Engineer: The target is small ribosomal subunit protein uS8c from Pentapetalae: MGRRILNDALRTIVNAEKRGFASAELKPISNVMASFLQIMKYRGYIKDFEVHDPHRVGRISVQLLGRVKDCRAITYRQDIKAQHIDSYKARMLPTHQWGYVVITTPNGVLDHEEAIRQNVGGQVLGYFY

The starting antibody Fv, numbered sequentially along each chain, is: VH: QVQLQESGPGLVKPSETLSLTCTVSGFPDEFDNVHWVRQAPGKGLEWLGVILGSGITNYNTPFTSRLTISVDTSKNQFSLKLSSVTAADTAVYYCARSFLNVPDHWGQGTLVTVSS VL: EIVLTQSPDFQSVTPKEKVTITCRASQSVRYLLHWYQQKPDQSPKLLIKTFSTLESGIPSRFSGSGSGTDFTLTINSLEAEDAATYYCQQSYQHPWTFGQGTKLEIK

Modelled complex:
Amino acid sequence: MGRRILNDALRTIVNAEKRGFASAELKPISNVMASFLQIMKYRGYIKDFEVHDPHRVGRISVQLLGRVKDCRAITYRQDIKAQHIDSYKARMLPTHQWGYVVITTPNGVLDHEEAIRQNVGGQVLGYFY
Amino acid sequence: QVQLQESGPGLVKPSETLSLTCTVSGFPDEFDNVHWVRQAPGKGLEWLGVILGSGITNYNTPFTSRLTISVDTSKNQFSLKLSSVTAADTAVYYCARSFLNVPDHWGQGTLVTVSS
Amino acid sequence: EIVLTQSPDFQSVTPKEKVTITCRASQSVRYLLHWYQQKPDQSPKLLIKTFSTLESGIPSRFSGSGSGTDFTLTINSLEAEDAATYYCQQSYQHPWTFGQGTKLEIK
Repeated sequence: MGRRILNDALRTIVNAEKRGFASAELKPISNVMASFLQIMKYRGYIKDFEVHDPHRVGRISVQLLGRVKDCRAITYRQDIKAQHIDSYKARMLPTHQWGYVVITTPNGVLDHEEAIRQNVGGQVLGYFY
Repeated sequence: QVQLQESGPGLVKPSETLSLTCTVSGFPDEFDNVHWVRQAPGKGLEWLGVILGSGITNYNTPFTSRLTISVDTSKNQFSLKLSSVTAADTAVYYCARSFLNVPDHWGQGTLVTVSS
Repeated sequence: EIVLTQSPDFQSVTPKEKVTITCRASQSVRYLLHWYQQKPDQSPKLLIKTFSTLESGIPSRFSGSGSGTDFTLTINSLEAEDAATYYCQQSYQHPWTFGQGTKLEIK
């Protein structure tokens, strides 16, 4: 359920970026979707996002920068140990210097750089570059 | 709308295991989270740990050997077990949920007294 | 572990006065600093999220400010109902940590 909602949201973002839109509208929303967007914002891939009416069905407005080439959710369970994060990143991203793998960990939803720094593994949510 | 309610016995004997349940209403999924926080009488708040609906956990360091947090997603129930309790574990125990790393929903709390 | 230190521990204040409470973090928590109000026998109530954003339903006399390591909760015109204990909390990293609390009483 949550992985499908996240995957649909990330596809909406990629489609909006390809069409040159300044924004994208996401619904329904989820906690994990908002956490993924927070990382994208922190890393400078989106300008901002705003959560509307989170106590109902809810929606998220995303302000785009044209910097997202691709973002995808992993729709199956993929567990990864901290020591294997670098090799996973190398397989999934087009270069090891650009893009981020997003992981749900016991320490929260983190990108691969933070997960390595905190020495934690977890479940892969997806990636963006 | 998310609502949380703690339940469990209010009295536990020393050296035994404290066991609590947090029942969550709303629409939790495998990526939702439940945090456990306690407050000794007249004292501040202490984070115990977190569990995701997937079963992934992180425990505060002093509790790693005694604390077990588990989830039954089919019943929207999260459980806390703290073994080998002493009087120092007397506290009000809260469960809470966060959104965007903001703990925005708290249960009412349940007092657990550790006494002979 | 990130230590949060509040000041003052206790303050007795007159209604309608301005009250400030500070929270200092031992390292940067960026924007992930929150403020709670707790009255006796109640669970903590979120007042300010992400250092400066007022939670829905919270009176506008409450405000938050700060950055990185130094944060302030302000009550611009104290009401009698604001007598409570106030806590700051960071969720930047695990473990979550709380300040020791600031108890406000009305003269």

Analyst: All structures and binding effects here are predicted from modelled interfaces, not measured.

Engineer: With heavy F99H + light R30Y, does the binder become less sticky toward the target?

Analyst: Yes, it is predicted to be less sticky. CDR-H3 gets a more polar ring and CDR-L1 loses a positive charge, but neither design docks reliably, so contacts cannot explain why. The starting design remains our template, the best so far.

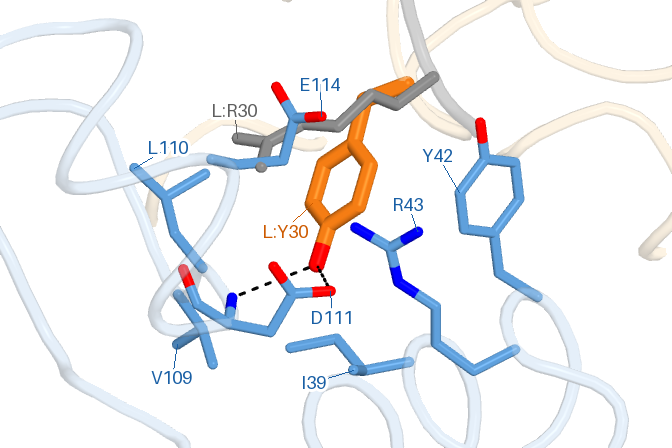
Light R30Y near target Y42 and E114, with the old binder laid onto the new pose, the old side chain gray, the new orange and target residues blue. Here and below, any dashes link polar atoms that lie close in one sampled model; the discussion ignores those that don't recur across predictions.

Engineer: Any binding penalty from heavy F31Q + D32E?

Analyst: Yes, a predicted penalty. CDR-H1 trades an aromatic ring for an amide and lengthens an acidic side chain. The pose is uncertain, and the two effects cannot be separated.

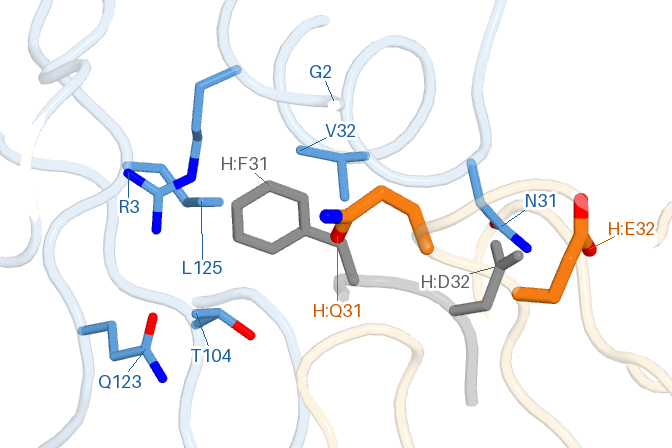
Heavy F31Q + D32E near target G2, R3, V32 and L125.

Engineer: Is heavy I56T + light H94S a gain-of-affinity pair?

Analyst: No, it reduces computed affinity. Small hydroxyl side chains replace a hydrophobic one in CDR-H2 and an imidazole in CDR-L3, with no dependable contacts to interpret.

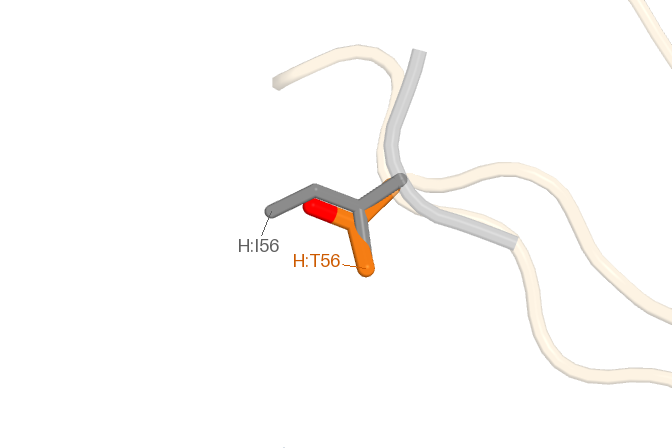
Heavy I56T, with the old binder laid onto the new pose and no target residue close enough to draw.

Engineer: Is heavy F31W likely to strengthen binding?

Analyst: No, it is expected to weaken it. Tryptophan is aromatic but bulkier, which suggests that aromatic character alone is not enough at this CDR-H1 position. The docking is too uncertain to show a clash.

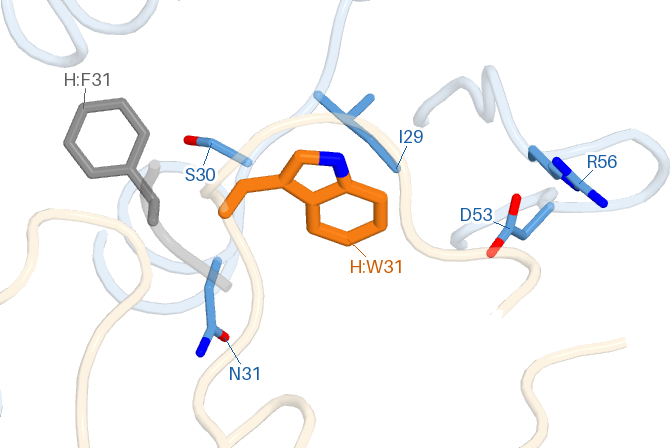
Heavy F31W near target I29, S30 and N31, with the old binder laid onto the new pose.

Engineer: Does heavy I56W + T57M make the binder less sticky?

Analyst: Yes, less sticky in the prediction. Both CDR-H2 side chains grow, and the placement stays unresolved. Neither shrinking nor enlarging heavy I56 has helped, though each comes with a second substitution.

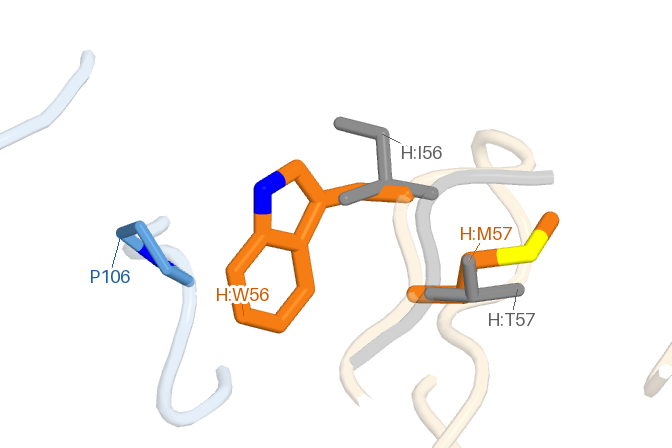
Heavy I56W + T57M near target P106, with the old binder laid onto the new pose.

Engineer: Is there a binding penalty from heavy E30K + S98R?

Analyst: Yes, a modelled penalty. The pair reverses a CDR-H1 charge and adds a positive one to CDR-H3. Extra positive charge may be unwelcome, but no trustworthy pose supports that inference.

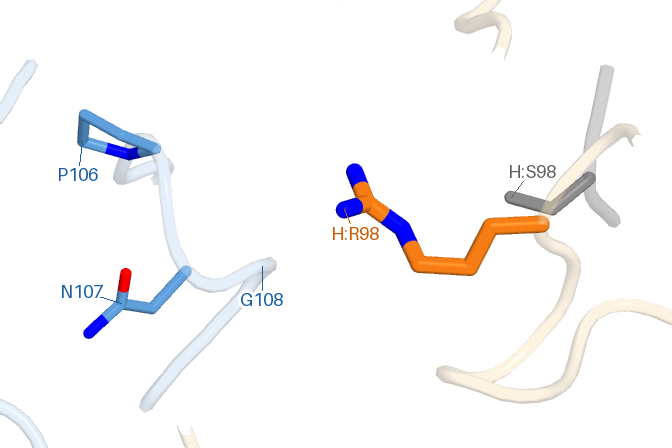
Heavy S98R near target P106, N107 and G108.

Engineer: Does heavy N58L + R97L bring a gain of affinity?

Analyst: No, predicted affinity falls. Leucines remove a hydrogen-bonding amide from CDR-H2 and a charge from the base of CDR-H3. What either position touches is unclear.

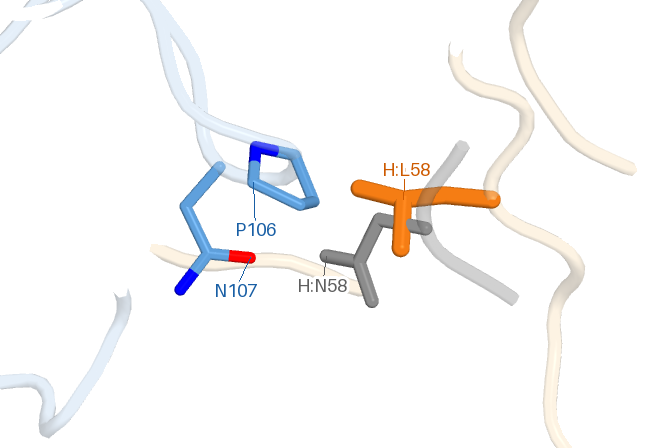
Heavy N58L near target P106 and N107.

Engineer: Is heavy F31Y + H105A likely to strengthen binding?

Analyst: No, the prediction is weaker binding. The CDR-H1 ring gains a hydroxyl while CDR-H3 loses an imidazole. The docking remains unsettled, and either substitution could be responsible.

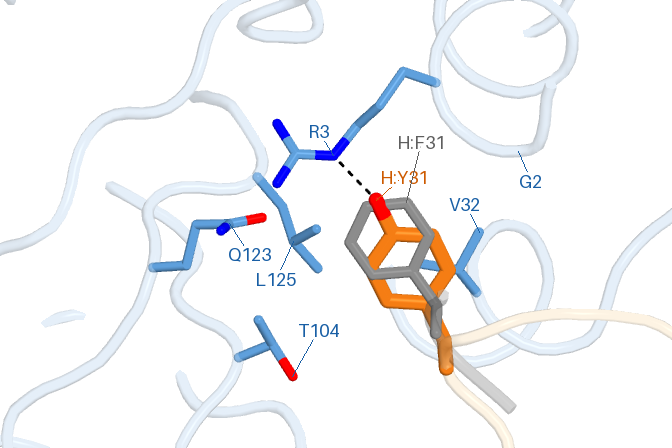
Heavy F31Y near target R3, V32 and L125.

Engineer: With heavy D29N + light Y31Q, does the binder become less sticky?

Analyst: Yes, it is computed to be less sticky. Amides replace an acid in CDR-H1 and an aromatic ring in CDR-L1, again without reliable contacts. The template is still the starting design.

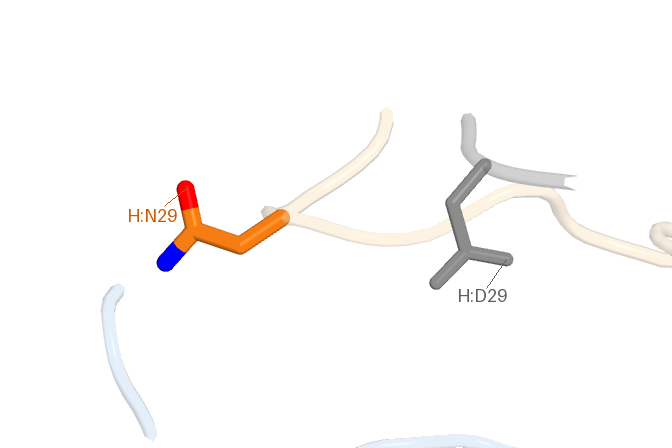
Heavy D29N, with the old binder laid onto the new pose and no target residue within drawing range.

Engineer: Any binding penalty from heavy L100N + P103L?

Analyst: None; it is a large predicted bonus, and this candidate becomes the template. The previously uncertain binder now has a defined pose. In CDR-H3, heavy N100 rests against target A34, hydrogen-bonds to target Q38 and uses its backbone to bond with target N31.

An amide plausibly suits this partly polar helix better than leucine does. Heavy L103 makes no consistent target contact, but replacing proline may free the loop to reshape, so neither substitution gets sole credit.

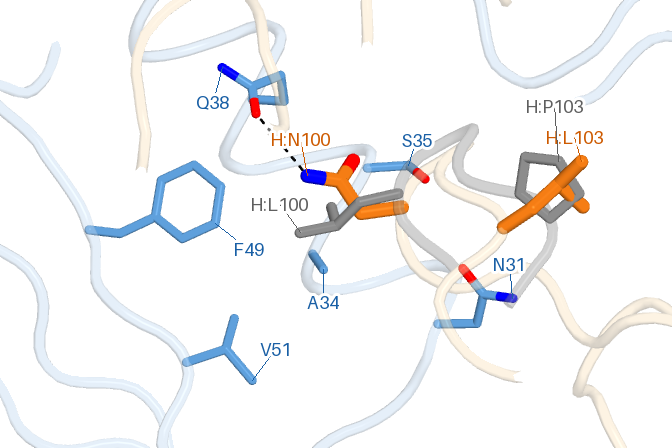
Heavy L100N + P103L near target N31, A34 and Q38.

Engineer: Is heavy D29A + light Y31T a gain-of-affinity pair?

Analyst: No, predicted affinity drops sharply. In the template, heavy D29 only grazes target S30 and N31, while light Y31 lies against target Q38 and Y42. The candidate no longer docks reliably. Threonine probably cannot replace the ring's broad contact with the helix, although losing the acid may also matter.

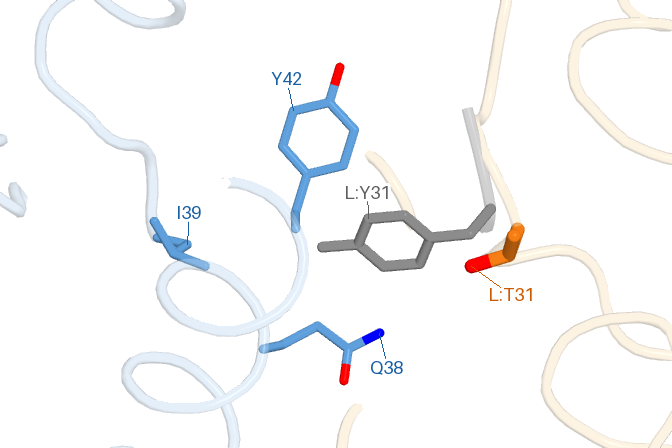
Light Y31T near target Q38, I39 and Y42.

Engineer: Is light T50A likely to strengthen binding?

Analyst: No, it is expected to weaken it. This CDR-L2 position just brushes target Q38 as either threonine or alanine, so its own contacts explain little. Light Y92 also loses its packing against target R117, possibly an indirect effect. The template keeps threonine.

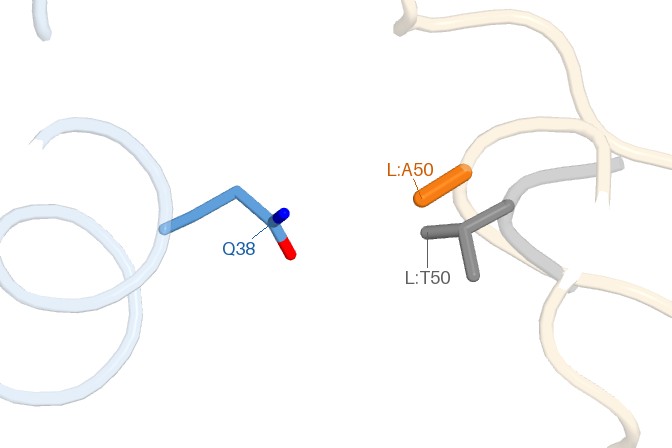
Light T50A beside target Q38.

Engineer: Does heavy P28Q + light Y92T make the binder less sticky?

Analyst: No, it is predicted to become stickier, and both substitutions enter the template. In CDR-H1, heavy P28 has no lasting contact, whereas glutamine reaches the target loop at H55 and R56. In CDR-L3, light Y92 packs and hydrogen-bonds with target E114 and R117; threonine gives that up and bonds through its backbone to target Q118.

Light R30 also loses a hydrogen bond to target Y42 but no longer sits close to the like-charged target R43. The new contacts or reduced repulsion may outweigh the losses, though neither substitution is assessed alone.

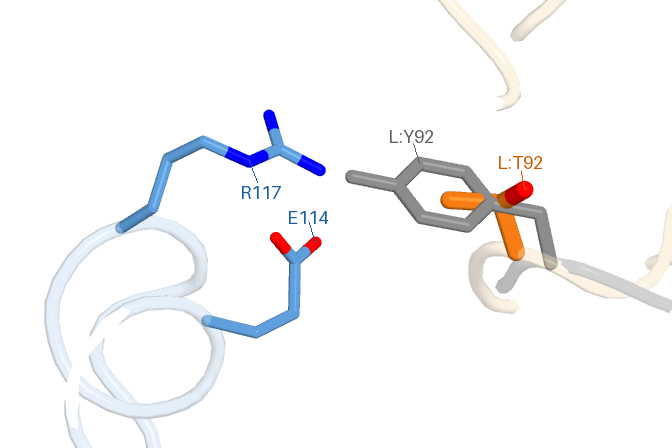
Light Y92T near target E114 and R117.

Engineer: Any binding penalty from heavy N33A?

Analyst: None; it is a computed bonus, and the template takes it on. Both asparagine and alanine make only marginal contact with target N31, but heavy D29 now settles against target G2. The smaller side chain may let CDR-H1 seat more snugly.

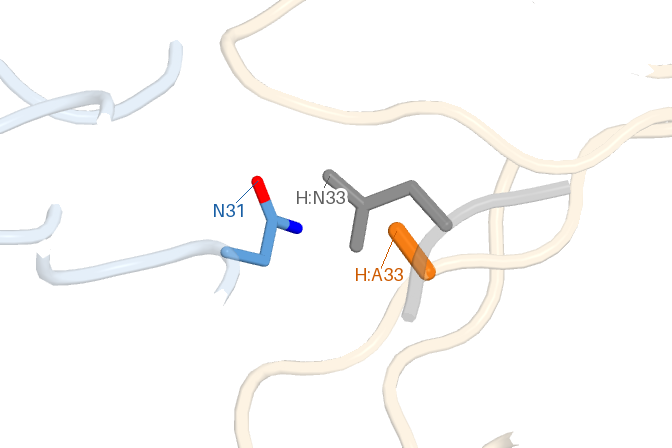
Heavy N33A beside target N31.

Engineer: Is light R30N a gain-of-affinity substitution?

Analyst: No, it greatly reduces predicted affinity. The CDR-L1 arginine lies against target Y42 and E114 and forms a salt bridge with the latter. Asparagine still touches target Y42 and adds a hydrogen bond to it, but loses target E114. Heavy D29 also leaves target G2. Arginine's reach and charge seem worth more than the new bond, and the template retains it.

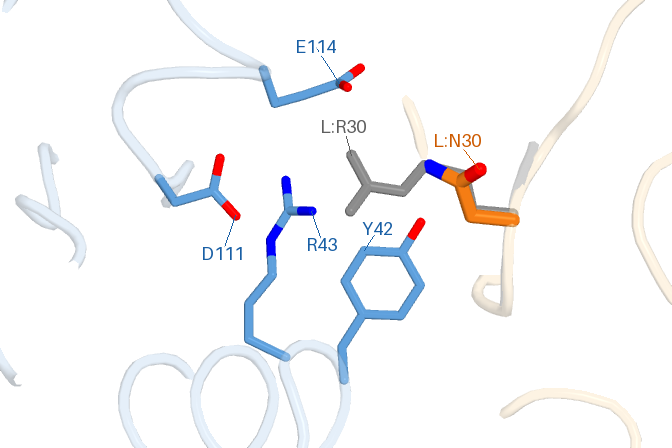
Light R30N near target Y42, R43 and E114.

Engineer: Is heavy N58G + F99M likely to strengthen binding?

Analyst: No, modelled binding is far weaker. In the template, heavy N58 hydrogen-bonds to the backbone of target P106, and heavy F99 nestles among target S30, N31, A34 and V51. The candidate has no dependable pose. Glycine lacks the amide and methionine lacks the flat, rigid ring, so either could loosen an anchor.

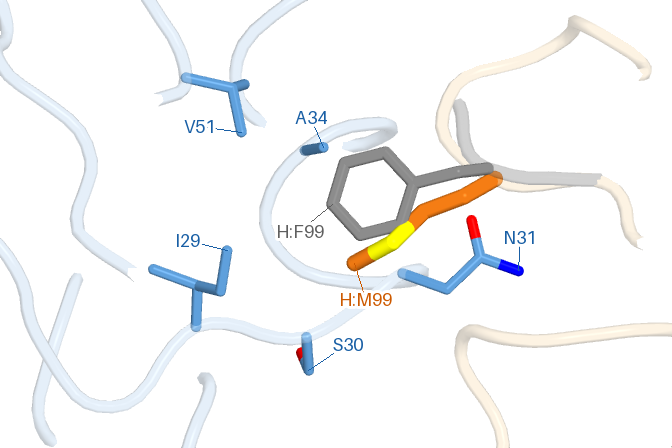
Heavy F99M near target S30, N31, A34 and V51, with the candidate laid onto the template's pose.

Engineer: Which design ranks best overall?

Analyst: The one carrying heavy P28Q + N33A + L100N + P103L and light Y92T. It is predicted to bind far better than the start, with moderate confidence in its interface: VH: QVQLQESGPGLVKPSETLSLTCTVSGFQDEFDAVHWVRQAPGKGLEWLGVILGSGITNYNTPFTSRLTISVDTSKNQFSLKLSSVTAADTAVYYCARSFNNVLDHWGQGTLVTVSS VL: EIVLTQSPDFQSVTPKEKVTITCRASQSVRYLLHWYQQKPDQSPKLLIKTFSTLESGIPSRFSGSGSGTDFTLTINSLEAEDAATYYCQQSTQHPWTFGQGTKLEIK

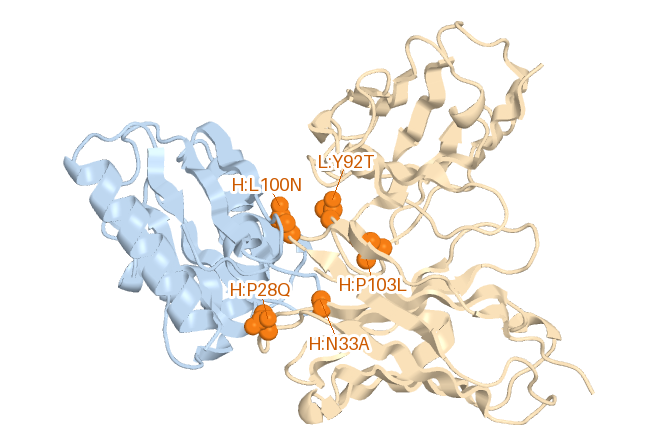
The whole final complex, with the target pale blue, the binder pale orange and side chains that differ from the start as orange spheres.

Engineer: What does this target want from a binder?

Analyst: Along the target helix from N31 to Y42, the predictions favor aromatic packing combined with hydrogen bonds: rings at heavy F99 and light Y31, and an amide at heavy N100. That evidence comes from paired substitutions. The case for a long, positive side chain at light R30, reaching target E114, is more direct.

They also favor phenylalanine at heavy 31, against target G2, R3, V32 and L125, with heavy D29 and E30 engaging target G2. Heavy N58 and light H94 supply polar groups that bond to the backbone of target P106. At the margins, alanine is preferred at heavy 33 and threonine at light 50. Heavy Q28 and light T92 help as a pair, though neither is among the final design's main contacts.

The predictions argue against replacing those aromatic rings, stripping the polar groups beside target P106 or giving up the salt bridge to target E114.